# Pairing a minibinder with a tyrosine-rich strand

An exposed β-strand poses a double chemical problem: its backbone needs hydrogen-bond partners, while its nonpolar side chains need cover from water. Such a strand, rich in leucine and tyrosine and flanked by helices, forms this site on UDP-4-amino-4,6-dideoxy-N-acetyl-beta-L-altrosamine N-acetyltransferase from Nitrincola. Every structure and outcome here is computed, and none has been measured in a laboratory.

Target sequence: MTNKDLPLLLTWRNHPDIRKFMYTQHEITLSEHQNWFDKVSRDPTRQLLLYYDYYNPVGFCQFTINKHRAEWGFYLSPEATTGAGTRLGKTALNYAFDEMQLHKVSGEALDFNLPSVKFHRKLGFVDEGCLRDHAEIDGKYYDIYCFGLLKTEWHSKREKL

Starting 63-residue binder: MKKYDDDETYAVKLPDGGTYIATLPRPEKKDDETAEEFAERKRRIIGEVLGVDPDKLKIIYSN

Co-folded model of the target and the binder:
């Protein structure tokens, strides 16, 4: 991902089907998105991936790295087809474990983000806990499900996907 | 997910730290093409798809 991709990612991030699962519920301005990109692109602990399936950009993934562990976040194009999420997940986790040499990838999902919960489990993430009332959105409290995936677990799981 | 029979997945890095992952149809090496010429042709194809300068990208992973 480079600066040229920001308008596209802004369109994805602000789409109602994606925005409804974000901690920040309001629409993001191009200026806010530019400031975010300027900050994270200079941070050596941050890795930003834009995934192309053949000729089309289909998904975005980011990692926040602490030594050999990273937290990940992702979203798909609103126009992504069935199977694009699994392909993005497989390619991103192969990059994380094989190229970045991470030991563990962790993720989280808001309790009402059922697609994300199912997605993590499909990829072989292990449930690692539930943080009760950990997210506050518009004066309401929500649980956060926590997931983890070890390098050895991924290497075994990817053969079955 | 089964890999497509005729495709290849690349991880691509740019000097500013930008990273792309692309799954593209696998190109065939030409009989009169060296390995270096083939790698250059792949880089040009990838650069066109991603909309980036092929002279600045580095393929750091493929499968």
């Amino acid at each position: 991902m480079t600066n040229k991709d920001l308008p596209l990612l802004l369109t994805w991030r602000n789409h109602p089907d994606i925005r409804k699962f974000m901690y920040t519920q309001h629409e993001i301005t191009l200026s806010e998105h530019q400031n975010w990109f300027d900050k994270v692109s200079r941070d050596p602990t941050r890795q930003l991936l834009l995934y192309y399936d053949y000729y089309n950009p289909v998904g975005f993934c980011q990692f926040t790295i602490n030594k050999h562990r990273a937290e990940w976040g992702f979203y798909l194009s609103p126009e992504a087809t069935t199977g694009a999420g699994t392909r993005l997940g497989k390619t991103a986790l192969n990059y994380a474990f094989d190229e970045m040499q991470l030991h563990k990838v962790s993720g989280e999902a808001l309790d009402f983000n059922l697609p994300s919960v199912k997605f993590h489990r499909k990829l072989g993430f292990v449930d690692e806990g539930c943080l009760r009332d950990h997210a506050e959105i518009d004066g309401k409290y929500y649980d956060i499900y926590c997931f983890g995936l070890l390098k050895t677990e991924w290497h075994s799981k990817r053969e079955k996907l | 997910m089964k890999k497509y029979d005729d495709d290849e997945t690349y991880a691509v890095k740019l000097p500013d730290g930008g990273t792309y992952i692309a799954t593209l149809p696998r190109p065939e090496k030409k009989d009169d093409e060296t390995a270096e010429e083939f790698a250059e042709r792949k880089r040009r194809i990838i650069g066109e798809v991603l909309g980036v300068d092929p002279d600045k990208l580095k393929i750091i992973y493929s499968n």

The binder's second strand pairs with the target's backbone at Leu50, Tyr52 and Tyr54. Each trial is compared with the baseline, the best design up to that point, which changes only when a trial improves on it.

## The paired strand and its surroundings

Trial 1 makes G18A + T23D. Binder Gly18 only grazes target Met1 and Thr2, while Thr23 hydrogen-bonds to target Tyr51 and pairs with the backbone of Tyr52 and Tyr54. Predicted affinity falls sharply, and the complex can no longer be modelled with confidence. Aspartate suits strands poorly and is costly to bury, and alanine may not fit where glycine does, so either substitution could be responsible.

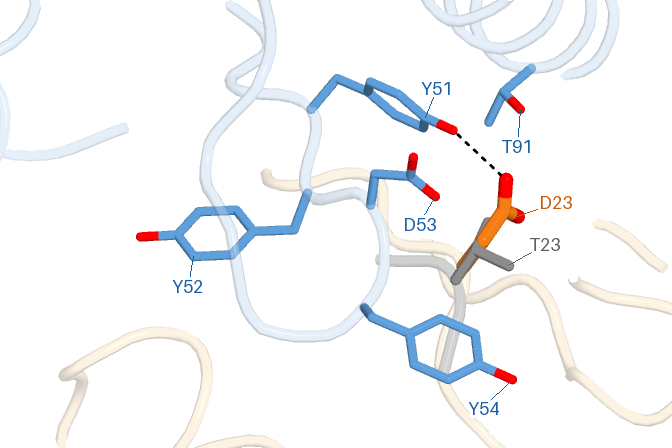
T23D near target Tyr51, Tyr52, Asp53, Tyr54 and Thr91, with the old side chain gray, the new one orange and target residues blue. The close-ups each come from a single predicted structure, whose polar contacts are dashed; the text follows the consensus of the predictions, so the two can differ.

Trial 2 combines D7L + E28K. Asp7, in the binder's first strand, lies against target Tyr54 and hydrogen-bonds to it; Glu28, in a loop, has no lasting contact. The pair is predicted to impair binding. Leu7 still touches Tyr54 but loses the hydrogen bond, a plausible cause, although the charge reversal at 28 cannot be excluded.

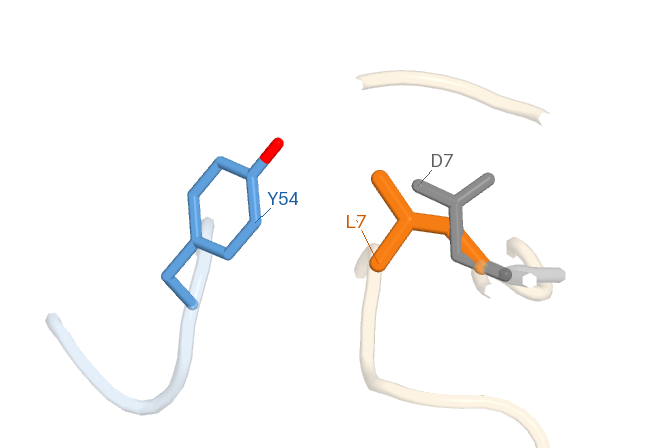
D7L beside target Tyr54.

In trial 3, G51E replaces a binder loop glycine that brushes target Lys4. The modelled interaction is essentially unchanged. Glu51 also only brushes the lysine, so the opposite charges apparently form no useful salt bridge. Binder Pro25 gains contact with target Tyr55, without evident benefit.

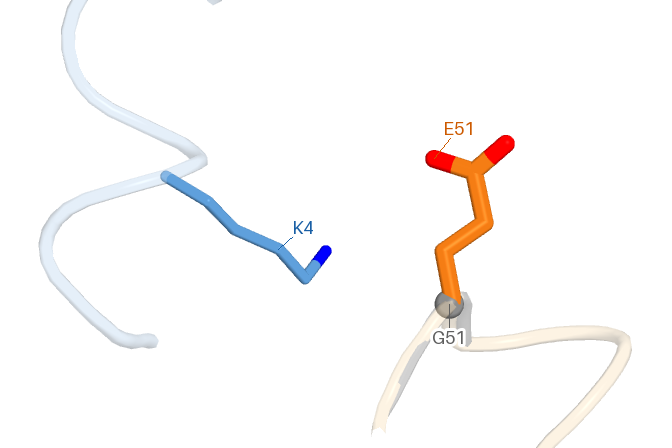
G51E near target Lys4.

Trial 4 tests K2E + T19I. Binder Lys2 has no persistent partner, whereas Thr19 touches target Leu49 and makes backbone hydrogen bonds to Met1 and Leu50. Predicted affinity holds level. Ile19 keeps those bonds and exchanges Leu49 for target Tyr95, perhaps an even trade, while Glu2 stays clear of the target.

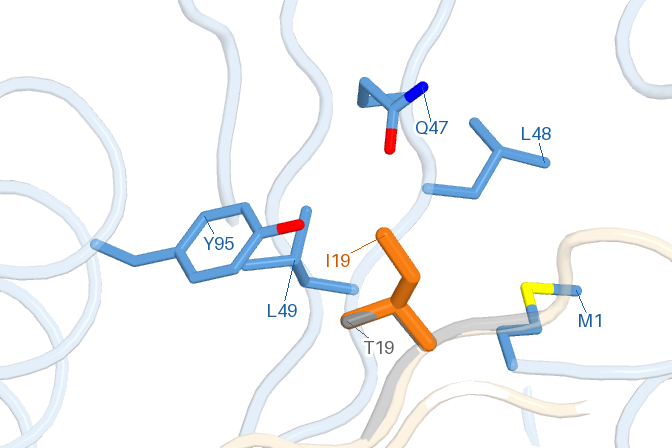
T19I among target Met1, Gln47, Leu48, Leu49 and Tyr95.

Trial 5 makes T19L alone, replacing the same threonine beside target Leu49. Predicted affinity rises, and this design becomes the baseline. Leu19 keeps the backbone bonds and reaches target Gln47, Leu49 and Tyr95 together. Leucine branches farther from the backbone than threonine or isoleucine, which probably helps it span this largely nonpolar patch. Elsewhere, binder Thr23 settles against target Tyr54 and binder Leu24 and Pro25 against Tyr55, while binder Tyr4 leaves Tyr54.

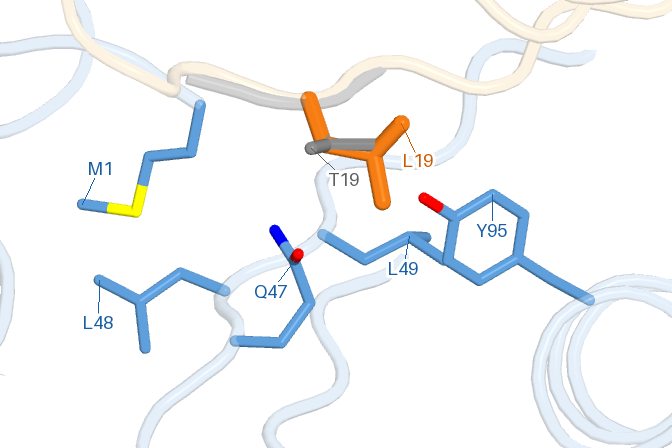
T19L among target Met1, Gln47, Leu48, Leu49 and Tyr95.

## The flanks of the strand pair

Trial 6 introduces T9F in the binder's first strand, where the threonine has no consistent target contact. The design is predicted to bind worse. Phe9 reaches target Lys90, and binder Tyr61 gains a hydrogen bond to Asp98. However, binder Leu19 loses Gln47 and its backbone bond to target Leu50, and Ile21 shifts from target Tyr95 toward Ala92. The bulky ring may disturb how the binder sits.

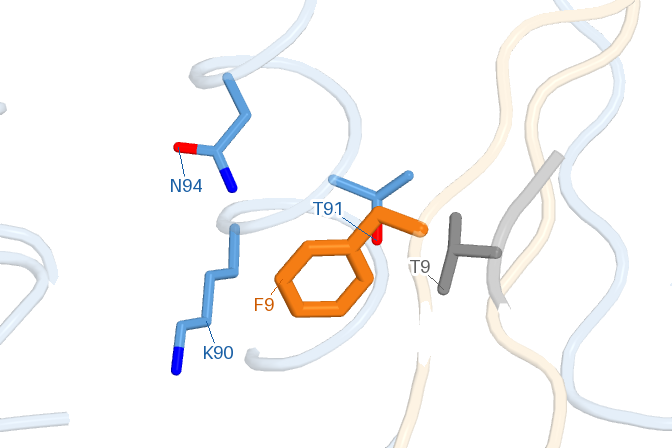
T9F near target Lys90, Thr91 and Asn94.

Trial 7 pairs D7N + L24V. Binder Asp7 hydrogen-bonds to target Tyr54, and Leu24 covers Tyr54 and Tyr55. The modelled interaction gets much weaker. Asn7 no longer engages the target, the shorter Val24 only skims Tyr54, and binder Thr23 loses its side-chain contact with that ring. Binder Leu19 also loses Gln47 and its bond to target Leu50. Loosening the hold on Tyr54 is a likely cause, but the substitutions cannot be judged separately.

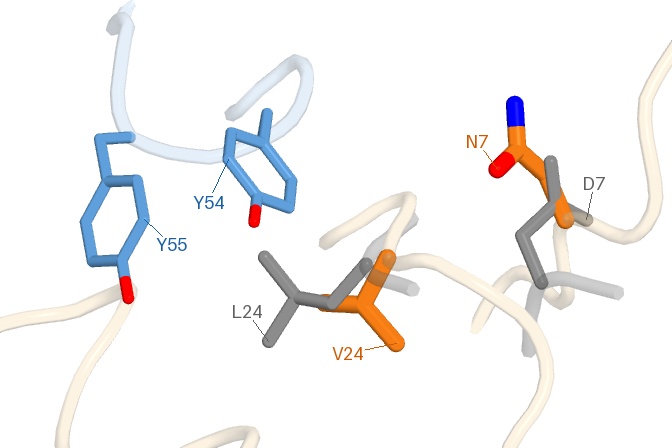
D7N + L24V beside target Tyr54 and Tyr55.

Trial 8 makes A22L + L50A. Binder Ala22 lies just within reach of target Tyr52; the binder's helical Leu50 rests on that ring and hydrogen-bonds through its backbone to target Lys4. Predicted binding stays about the same. Leu22 now meets Tyr52, and Ala50 retains both contacts, so bulk added on one side may offset bulk removed on the other.

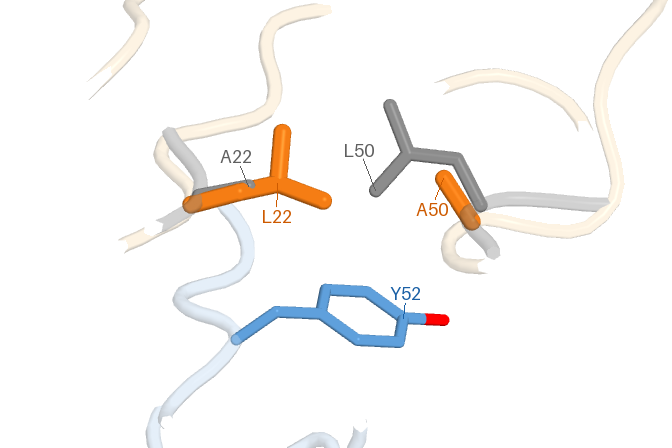
A22L + L50A around target Tyr52.

In trial 9, K3P replaces a binder loop lysine that only glances off target Tyr54. Predicted affinity hardly moves. Pro3 has no regular partner, and binder Thr23 loses its side-chain contact with Tyr54, suggesting that neither contact matters much.

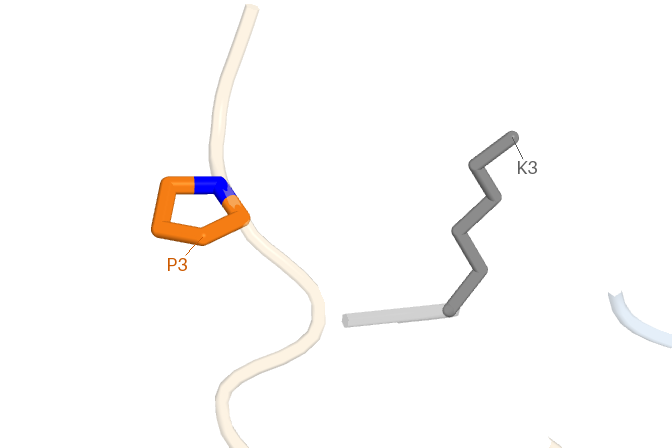
K3P, with the old binder laid onto the new pose and no target residue close enough to be drawn.

Trial 10 tests L50F + Y61F. Binder Leu50 contacts target Tyr52 and Lys4, while Tyr61, in the third strand, touches target Glu99. The modelled interaction is no stronger or weaker overall. Phe50 keeps only Tyr52, and Phe61 spreads across target Asn94, Asp98 and Glu99. Binder Thr9 gains Thr91 and Asn94, but Leu19 and Tyr20 lose hydrogen bonds to target Leu50 and Thr2, respectively. Gains and losses may cancel.

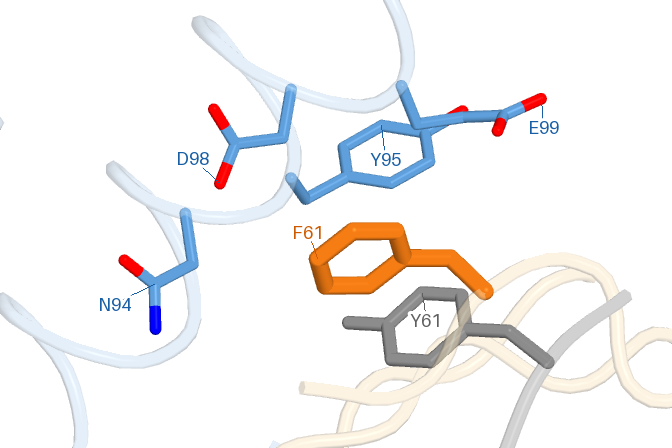
Y61F beside target Asn94, Tyr95, Asp98 and Glu99.

## Between the target's strand and helix

Trial 11 combines I21L + K56D. Binder Ile21 sits among target Leu49, Tyr51, Thr91 and Tyr95 and pairs with the backbone of Leu50 and Tyr52; Lys56 lies in a loop without a target partner. The pair is predicted to improve binding and joins T19L in the baseline.

Leu21 preserves those contacts and adds target Ala92. Binder Thr9 now touches Thr91 and hydrogen-bonds to Asn94, and binder Tyr4 returns to Tyr54. In exchange, Leu19 loses Tyr95 and its bond to target Leu50, and Thr23 loses its side-chain contact with Tyr54. Leucine may fit this hollow better, although Asp56 could contribute without touching the target.

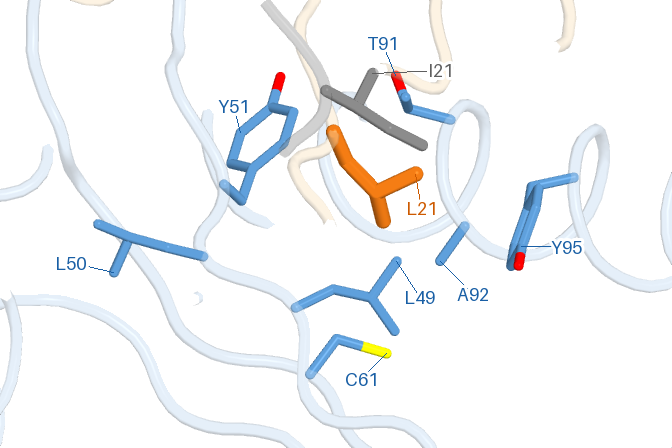
I21L among target Leu49, Leu50, Tyr51, Cys61, Thr91, Ala92 and Tyr95.

## Where helices meet the sheet

Trial 12 makes V49A in the binder's helix, where the valine touches target Tyr52 and Tyr55. Predicted affinity is little affected. Ala49 keeps only Tyr55, and binder Leu19 loses target Gln47, so these lost contacts appear dispensable.

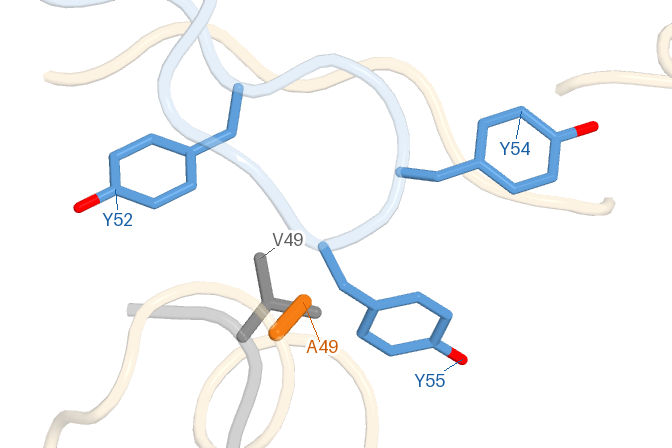
V49A near target Tyr52, Tyr54 and Tyr55.

Trial 13 returns to T9F, now that binder Thr9 contacts target Thr91 and hydrogen-bonds to Asn94. The modelled interaction gets weaker. Phe9 makes only marginal contact with either residue, and new contacts from binder Leu50 to Lys4 and Ile60 to Tyr95 do not compensate. The lost hydrogen bond may matter, but phenylalanine also lowers predicted affinity in trial 6, where that bond is absent, so poor fit is the more general inference.

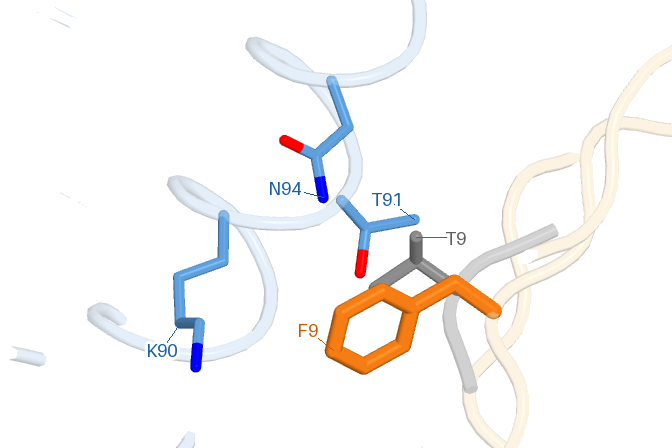
T9F beside target Lys90, Thr91 and Asn94.

Trial 14 tests A22V + L50M. Binder Ala22 lightly touches target Tyr51, Tyr52 and Thr91, and binder Leu50 rests on Tyr52. Predicted affinity falls. Both new side chains contact Tyr52 and binder Leu19 regains Tyr95, but Thr9 and Tyr61 lose target Asn94, and Leu19 loses Gln47. Since leucine at 22 is tolerated in trial 8, size alone is an unlikely explanation. Valine's branching near the backbone, or its combination with methionine, may shift the binder.

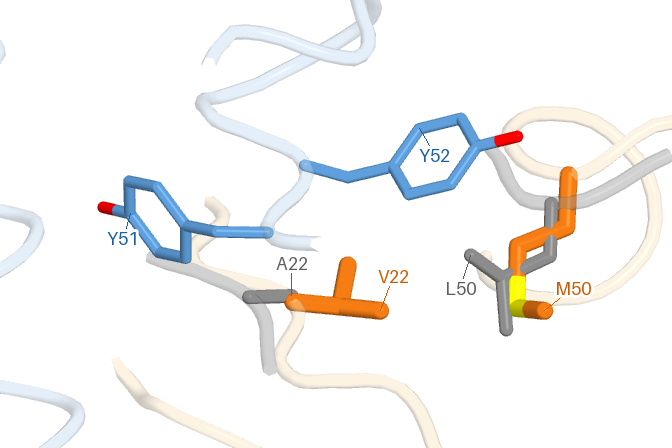
A22V + L50M near target Tyr51 and Tyr52.

Trial 15 joins T9F + V49A, replacing the binder threonine at target Thr91 and Asn94 and the valine at Tyr52 and Tyr55. This design is predicted to bind worse. Phe9 lies against Lys90 and Thr91 with no bond to Asn94, Ala49 retains only Tyr55, and binder Ile60 gains Tyr95. Trials 12 and 13 test each substitution alone on this baseline and point to the phenylalanine as the cause.

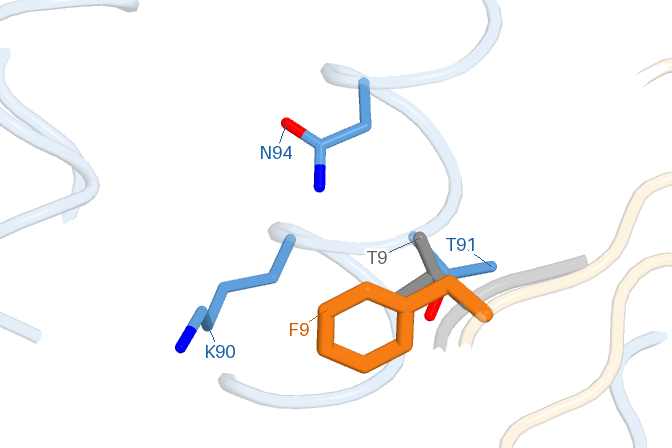
T9F against target Lys90, Thr91 and Asn94.

Trial 16 makes V49A + L50M. Both original binder residues touch target Tyr52, and Val49 also touches Tyr55. Predicted binding is about equal to the baseline's. Met50 keeps Tyr52 and Ala49 keeps Tyr55, while binder Leu19 trades Gln47 for Tyr95 and Tyr20 loses target Thr2. Methionine's tolerance here casts more suspicion on A22V in trial 14, though that substitution is never tested alone.

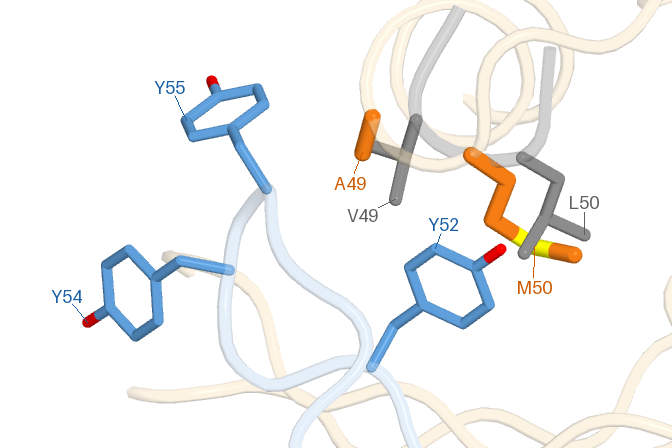
V49A + L50M near target Tyr52, Tyr54 and Tyr55.

## What the target asks of a binder

The best design overall comes from trial 11 and carries T19L + I21L + K56D. It is predicted to bind better than the start, with a confidently modelled interface.

Final binder sequence: MKKYDDDETYAVKLPDGGLYLATLPRPEKKDDETAEEFAERKRRIIGEVLGVDPDDLKIIYSN

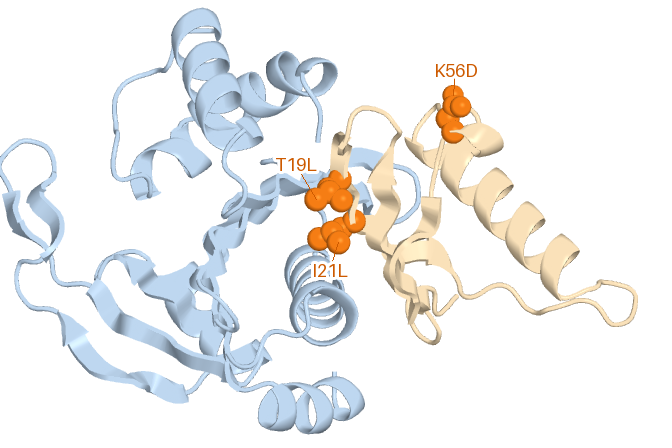
The whole final complex, with the target pale blue, the binder pale orange and side chains that differ from the start as orange spheres.

The predictions favor a binder strand that pairs with the backbone of target Leu50, Tyr52 and Tyr54 and places leucines at 19 and 21, over target Leu49 and toward the helix bearing Thr91, Ala92 and Tyr95. The evidence is direct for Leu19, whereas Leu21 shares its result with Asp56. Between the leucines, binder Tyr20 covers the target's N-terminus and Tyr52, though it is never varied.

Around this core, the predictions favor keeping a small polar threonine at binder position 9, facing target Thr91 and Asn94. Paired substitutions also support retaining binder Thr23, which hydrogen-bonds to target Tyr51 and Thr91, and Asp7 and Leu24, which give target Tyr54 a polar partner and nonpolar cover. Binder positions 49 and 50 appear to accept nonpolar side chains of different sizes, and Tyr61, which lies along the target's helix, can be phenylalanine alongside L50F.

The clearest thing to avoid is phenylalanine at 9. The predictions also disfavor Asp23, Leu7, Asn7, Val24 and Val22 in the combinations tried, with the largest losses accompanying changes at the Tyr54 end of the strand pair.